User: What surface does this minibinder cover on its target, a bacterial HEPN domain-containing protein?

Target: MNGEVKNPVDKTREIKKLLSIATIELRAASINFFSPEPLLEDSFFHCQTSITKAFSAFLLFNGIDFDQNDGIKKLAELCRTADADIAELCAQILNMREHPRNTTFKTDEEELKTVIITAEKTFQKVIEKMPLEFFKK

Starting binder: MTAEEIADKVVEDYINGKDDDDEVFEKLLKAKSDPDGSEIYSEIFKKILKKRNSKKFHRLRDLIYKALLSD

The predicted pose of the binder on its target:
């Protein structure tokens, strides 16, 4: 439950798993957005999930405790206080609408384009905090 | 070539259609192993961060992330 990953190999594997999930969610967001019949709300939710996974990977990489059930806003606040370089991005996410996983949430293309850019910047900034050596097995 | 020149070429050859998905993926794996790999990837990220939200750039980002996360 409380991040019982104690083996350095297991921690590295978990971080890479979270990053991989984040990239899959970015891909899903893109597919839903560029579809002939765009699925805007689904794309938004995939962006939100990607951000959550990227932040979780960042926190785990930096040894910062978090709850796996924490939502995007709580994770953004933890990341904001942990790293000045990403604080502005975290502040943007703290002001972002949160998709509640229900059928009443609606967005438009203009809002969604901003959210997609935000999710991509989040992933990119998170991996830039990890040295390339981390990704070489 | 400088890390910036390598990064520019990697991105532009894919975006302009000279390289396909497999070709750019192999270049990204090669860059990962390059002694200057960190600088090359840093320059790639700078270049793609400033680009417009387009289908081909989303695909390129996906290929970059796959290369980073590959064994």
């Amino acid at each position: 439950m409380n991040g019982e990953v104690k083996n350095p190999v297991d921690k590295t594997r978990e971080i890479k798993k979270l990053l991989s999930i984040a990239t899959i969610e970015l891909r899903a967001a893109s597919i839903n957005f560029f579809s002939p019949e765009p699925l805007l709300e689904d794309s938004f939710f995939h962006c939100q999930t990607s951000i959550t996974k990227a932040f979780s990977a960042f926190l785990l990489f930096n040894g910062i405790d978090f709850d796996q059930n924490d939502g995007i806003k709580k994770l953004a606040e933890l990341c904001r206080t942990a790293d000045a370089d990403i604080a502005e991005l975290c502040a943007q996410i703290l002001n972002m609408r949160e998709h509640p996983r229900n059928t009443t949430f609606k967005t438009d293309e203009e809002e969604l384009k901003t959210v997609i850019i935000t999710a991509e910047k989040t992933f990119q900034k998170v991996i830039e905090k990890m040295p390339l050596e981390f990704f070489k097995k | 070539m400088t890390a910036e020149e390598i990064a520019d070429k990697v991105v532009e050859d894919y975006i302009n259609g000279k390289d396909d998905d497999d070709e750019v993926f192999e270049k990204l794996l090669k860059a990962k192993s390059d002694p200057d790999g960190s600088e090359i990837y840093s320059e790639i990220f700078k270049k793609i961060l400033k680009k417009r939200n387009s289908k081909k750039f989303h695909r390129l980002r996906d290929l970059i992330y796959k290369a980073l996360l590959s064994d």

Model: It covers a mostly helical face, spanning target residues Leu19 to Phe34 and Glu120 to Lys136, where hydrophobic side chains lie among charged ones. All structures and binding effects here are computed, not measured.

User: What does asparagine in place of Phe45, in the binder's third helix, do?

Model: Predicted affinity is far lower. Phe45 lies against target Gln124, Ile127 and Glu128, a surface that small, polar asparagine probably covers poorly. The variant has no reliable pose.

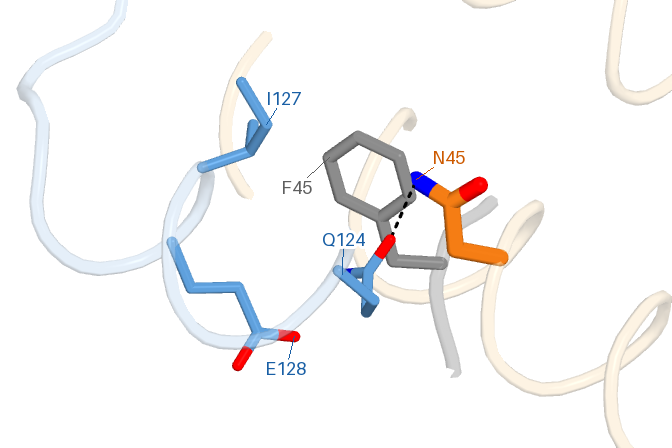
Asparagine in place of Phe45 near target Gln124, Ile127 and Glu128, with the old side chain gray, the new orange and target residues blue. In every panel, a dashed line is a polar contact in that particular model; the text counts only contacts that most of the models share.

User: And tyrosine in place of Phe45, lysine in place of Arg61 and histidine in place of Asp71?

Model: The modelled interface deteriorates sharply. Arg61, in the fourth helix, originally forms a salt bridge with target Glu120, while terminal Asp71 only grazes target Lys137. With three replacements and no dependable pose, the cause is unclear.

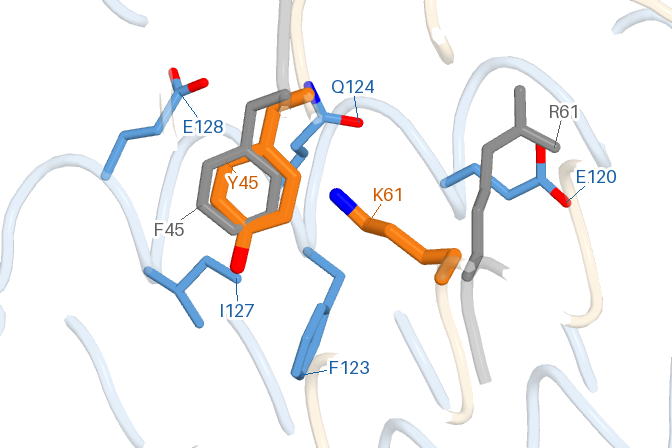
Lysine in place of Arg61 and tyrosine in place of Phe45, overlaid on the earlier pose near target Glu120 and Gln124.

User: What about phenylalanine in place of Leu69, late in the fourth helix?

Model: This is a much poorer predicted binder. Leu69 nestles among target Leu19, Ser20 and Phe135. A rigid ring may not fit there, though the variant's placement is too uncertain to tell.

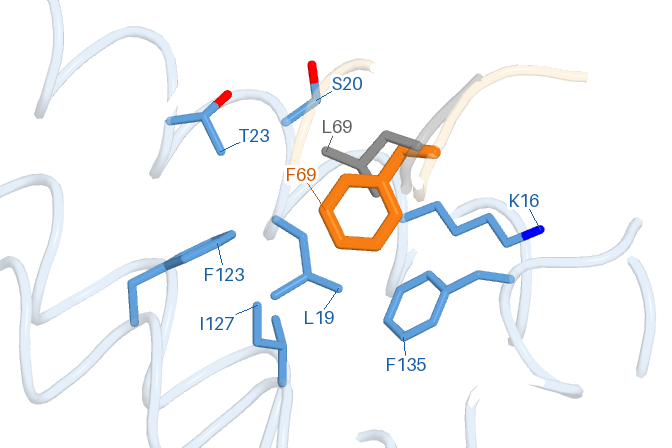
Phenylalanine in place of Leu69, overlaid on the earlier pose near target Leu19, Ser20 and Phe135.

User: Suppose that helix takes tryptophan in place of Tyr65, histidine in place of Lys66 and methionine in place of Leu69?

Model: Together they are expected to hurt badly. Removing Lys66 could ease repulsion from target Arg27, but tryptophan may crowd Tyr65's site against target Thr23 and Phe123. No trustworthy pose emerges to check either idea.

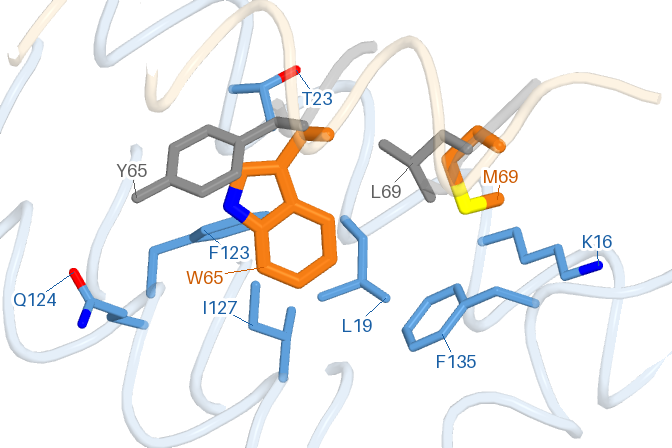
Tryptophan in place of Tyr65 and methionine in place of Leu69, overlaid on the earlier pose near target Leu19, Thr23 and Phe123.

User: How about methionine in place of Leu49, leucine in place of Asn53 and asparagine in place of Asp71?

Model: The modelled interface improves greatly, and this variant becomes the current lead. In the loop after the third helix, Asn53 hardly reaches the target, whereas leucine meets target Phe33, Lys113, Ile116 and Ile117. Met49 keeps Leu49's contacts with target Lys121 and Gln124, and position 71 stays marginal. Added hydrophobic contact could contribute, but no replacement is isolated.

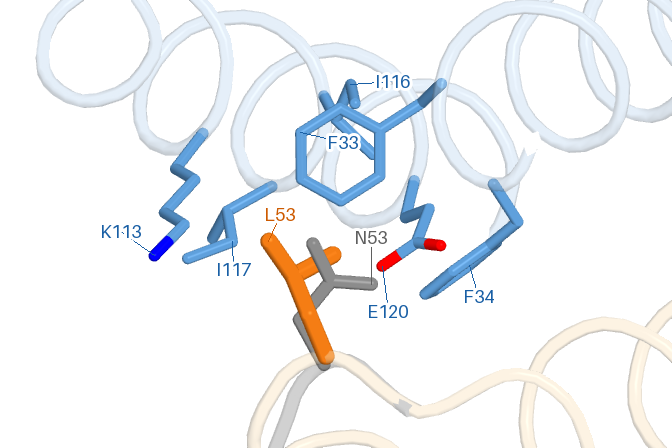
Leucine in place of Asn53 near target Phe33, Lys113, Ile116 and Ile117.

User: What does arginine in place of Phe57 do to that lead?

Model: Predicted affinity is higher, so Arg57 is carried into the current lead. This fourth-helix position goes from no stable contact to a salt bridge with target Glu120, the likely benefit. Binder Ser42 and Arg61 also gain hydrogen bonds to target Glu128 and the Leu26 backbone, respectively, while binder Phe45 retains only its packing against target Gln124.

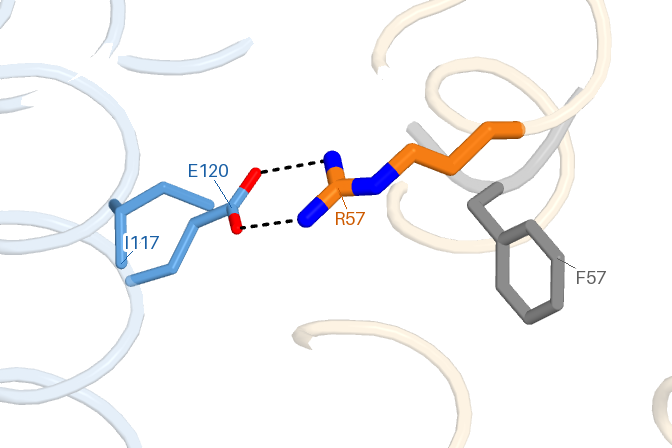
Arginine in place of Phe57 near target Ile117 and Glu120.

User: And lysine in place of Arg61, glutamate in place of Asp62 and lysine in place of Tyr65?

Model: These are predicted to weaken binding severely, leaving no credible pose. In the lead, Arg61 bonds to target Leu26, Ser30 and Glu120, Asp62 touches target Arg27, and Tyr65 covers target Thr23, Leu26 and Phe123. Lysine may replace neither arginine's branched bonding nor tyrosine's ring.

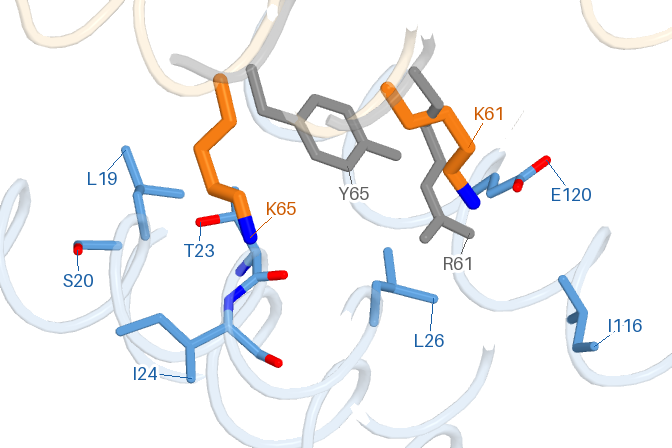
Lysine in place of both Arg61 and Tyr65, overlaid on the earlier pose near target Thr23, Leu26 and Glu120.

User: What about phenylalanine in place of Lys32, lysine in place of Leu53 and valine in place of Leu68?

Model: The variant is a poorer predicted binder. Lys32, in the second helix, hydrogen-bonds with target Phe135 and Lys136, and phenylalanine loses both bonds. Position 53 shifts from target Lys113 to Ile117. In the fourth helix, valine only brushes the target where Leu68 sits against its Phe123, Ile127 and Phe135.

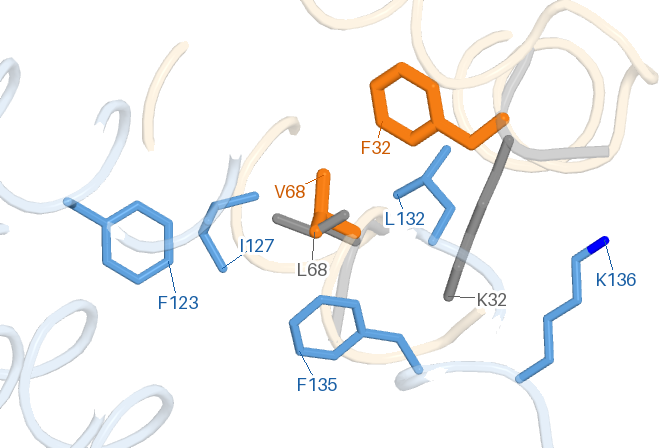
Valine in place of Leu68 and phenylalanine in place of Lys32 near target Ile127, Phe135 and Lys136.

User: And valine in place of Leu68 alone?

Model: Predicted affinity is about the same, and the lead stays. Valine keeps only target Ile127, while binder Lys32 picks up target Leu132. The previous loss therefore probably involves position 32 or 53.

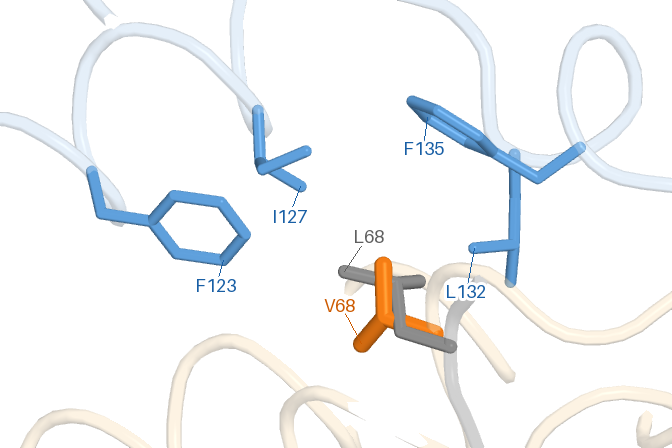
Valine in place of Leu68 near target Phe123, Ile127 and Phe135.

User: How does asparagine in place of Phe45 fare in the current lead?

Model: The modelled interface deteriorates greatly. Asparagine still touches target Gln124, but binder Ser42, Met49 and Leu68 each lose a contact. The ring may help seat neighbouring residues against the target.

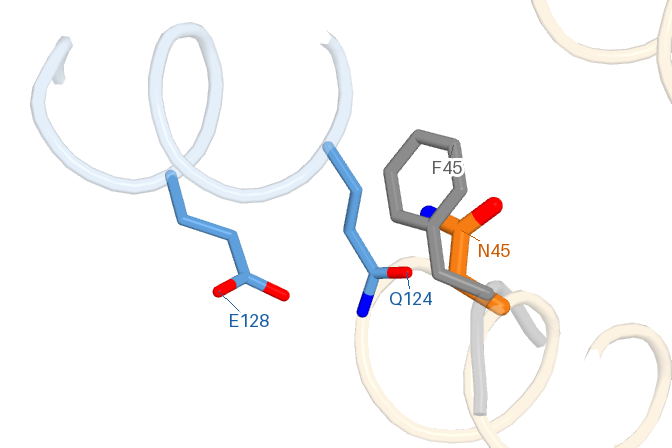
Asparagine in place of Phe45 near target Gln124 and Glu128.

User: What about tyrosine in place of Phe45, glycine in place of Leu53 and phenylalanine in place of Tyr65?

Model: Predicted affinity is much lower. Tyr45 keeps target Gln124, but Gly53 loses target Lys113, and binder Phe65 and Arg61 both lose target Leu26. Binder Lys55 also leaves target Phe34. Glycine may loosen the loop, though the effects cannot be separated.

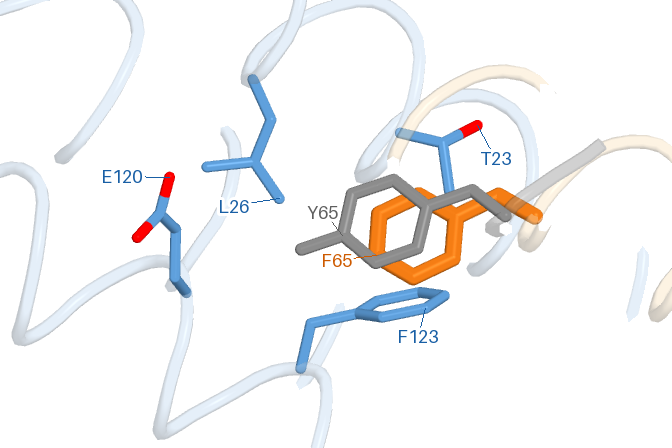
Phenylalanine in place of Tyr65 near target Thr23, Leu26 and Phe123.

User: And methionine in place of Lys32, arginine in place of Lys46 and glutamine in place of Arg57?

Model: This combination is expected to hurt considerably. Met32 touches target Leu132 and Phe135 without lysine's hydrogen bonds, and neutral Gln57 gives up the bridge to target Glu120. Either loss could matter. Position 46, in the third helix, remains peripheral.

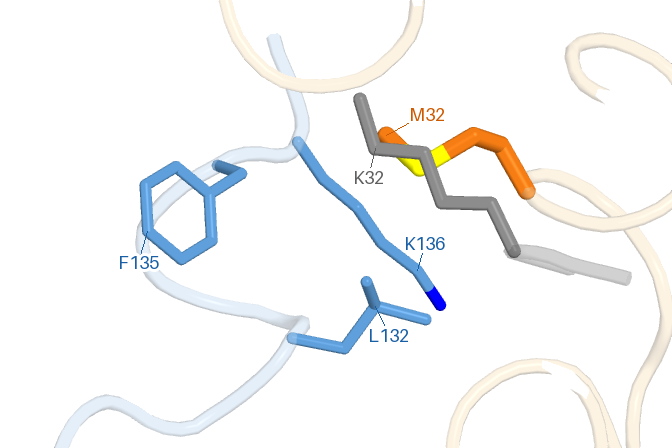
Methionine in place of Lys32 near target Leu132, Phe135 and Lys136.

User: What happens in the loops with asparagine in place of Leu53, threonine in place of Ser54 and aspartate in place of Asn71?

Model: The modelled interface is essentially unchanged, so the lead stands. Contacts with target Lys113 at position 53 and target Lys137 at position 71 become glancing, and position 54 still skims target Phe34. Two replacements restore starting residues, suggesting that Leu53 and Asn71 are dispensable here.

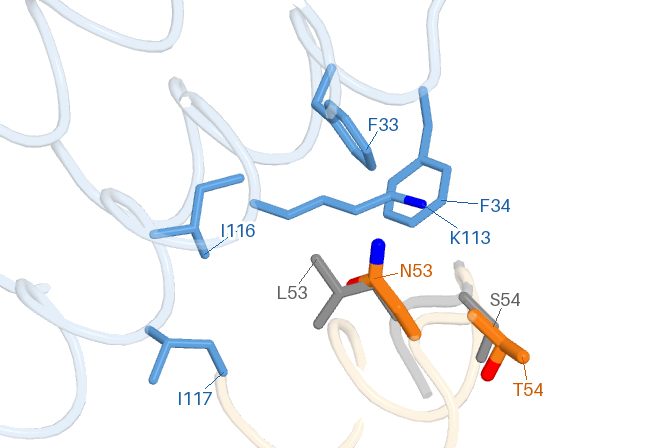
Asparagine in place of Leu53 and threonine in place of Ser54 near target Phe33, Phe34 and Lys113.

User: How about tryptophan in place of Phe45, glutamine in place of Arg57 and phenylalanine in place of Leu68?

Model: They are predicted to weaken binding greatly. Trp45 adds target Ile127 and Glu128, and Phe68 trades target Phe123 for Leu132. However, Gln57 loses the salt bridge, and binder Ser42 and Arg61 each lose a hydrogen bond. The extra bulk may disturb these polar pairings.

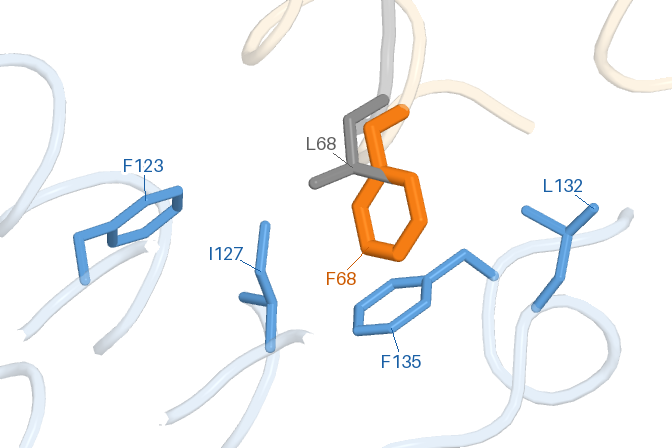
Phenylalanine in place of Leu68 near target Ile127, Leu132 and Phe135.

User: And tyrosine in place of Lys32, arginine in place of Lys46 and histidine in place of Met49?

Model: The result is a comparable predicted binder, and the lead is retained. Tyr32 hydrogen-bonds to the backbone of target Leu132 and Lys136, perhaps standing in for lysine. His49 keeps methionine's contacts and adds a hydrogen bond to target Gln124. Arg46 has no lasting contact, and binder Leu68 loses its packing.

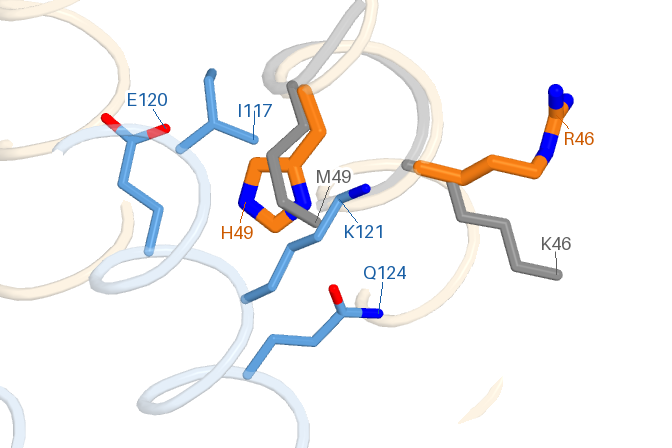
Histidine in place of Met49 and arginine in place of Lys46 near target Glu120, Lys121 and Gln124.

User: What does glutamate in place of Lys32 do?

Model: Predicted affinity is far lower. Glutamate touches target Leu132 but loses the bonds to target Phe135 and Lys136. Unlike lysine or tyrosine, its charged side chain cannot donate a hydrogen bond to backbone oxygens, which may explain the loss.

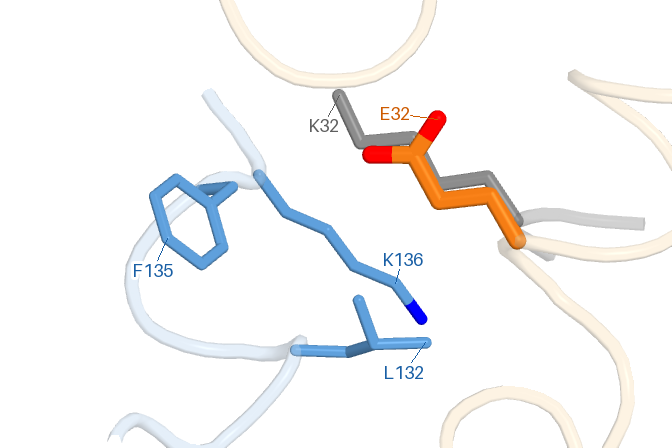
Glutamate in place of Lys32 near target Leu132, Phe135 and Lys136.

User: And glutamate in place of both Ser42 and Arg57, with isoleucine in place of Asn71?

Model: The modelled interface deteriorates drastically, with no convincing pose. Ser42, in the third helix, and Arg57 pair with target Glu128 and Glu120, respectively, so both new glutamates would probably face like charges. Isoleucine's effect near target Lys137 is unknown.

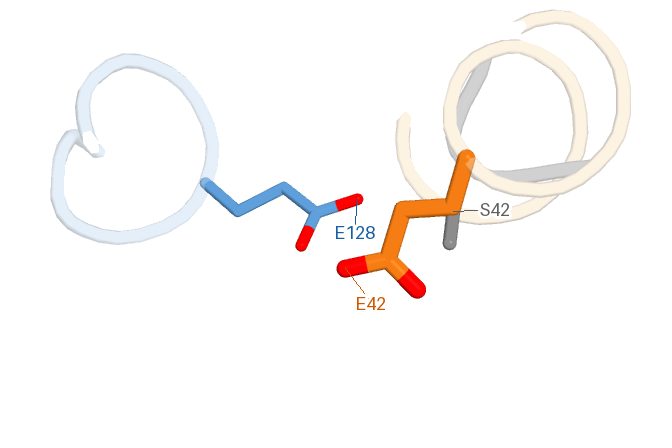
Glutamate in place of Ser42, overlaid on the earlier pose near target Glu128.

User: What about glutamate in place of Asp34, in a binder loop?

Model: Predicted binding hardly changes, and the lead stays. Aspartate has no persistent target contact, and the longer, equally charged glutamate only grazes target Lys136.

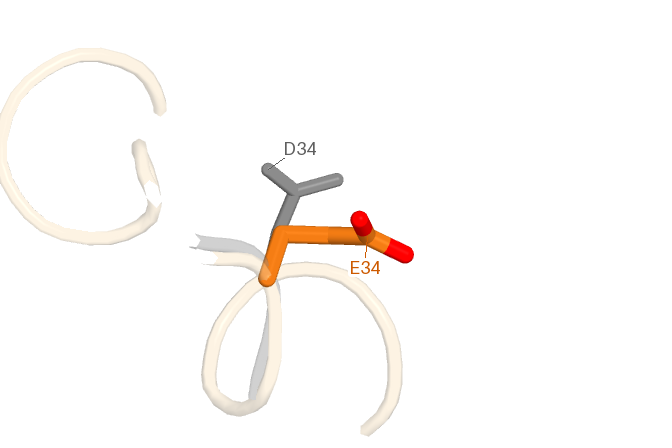
Glutamate in place of Asp34, with no target residue close enough to draw.

User: Which design is best overall?

Model: The current lead, carrying Met49, Leu53, Arg57 and Asn71, is a far better predicted binder than the start, with a confidently modelled interface.

Its sequence: MTAEEIADKVVEDYINGKDDDDEVFEKLLKAKSDPDGSEIYSEIFKKIMKKRLSKKRHRLRDLIYKALLSN

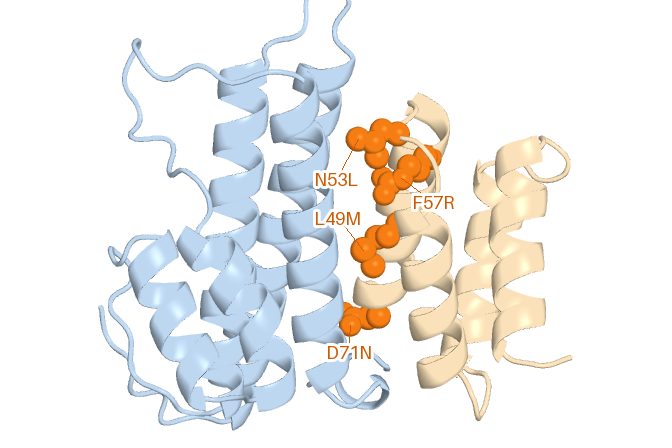
The final complex, with the target pale blue, the binder pale orange and side chains that differ from the start as orange spheres.

User: So what does this target want from a binder?

Model: The predictions favor arginine at binder position 57 facing target Glu120, phenylalanine at 45 against target Gln124, and leucine at 69 among target Leu19, Ser20 and Phe135. Position 32 seems to need a hydrogen-bond donor, lysine or possibly tyrosine, for the target backbone around Phe135.

They also support keeping binder Ser42 beside target Glu128, and binder Arg61 and Tyr65 over target Leu26, although these are only changed in combinations. Methionine or histidine appears to suit binder position 49, while 34, 53, 68 and 71 tolerate some variation. The replacements to avoid are asparagine at 45, phenylalanine at 69, glutamate at 32 and, probably, acidic side chains facing target Glu120 or Glu128.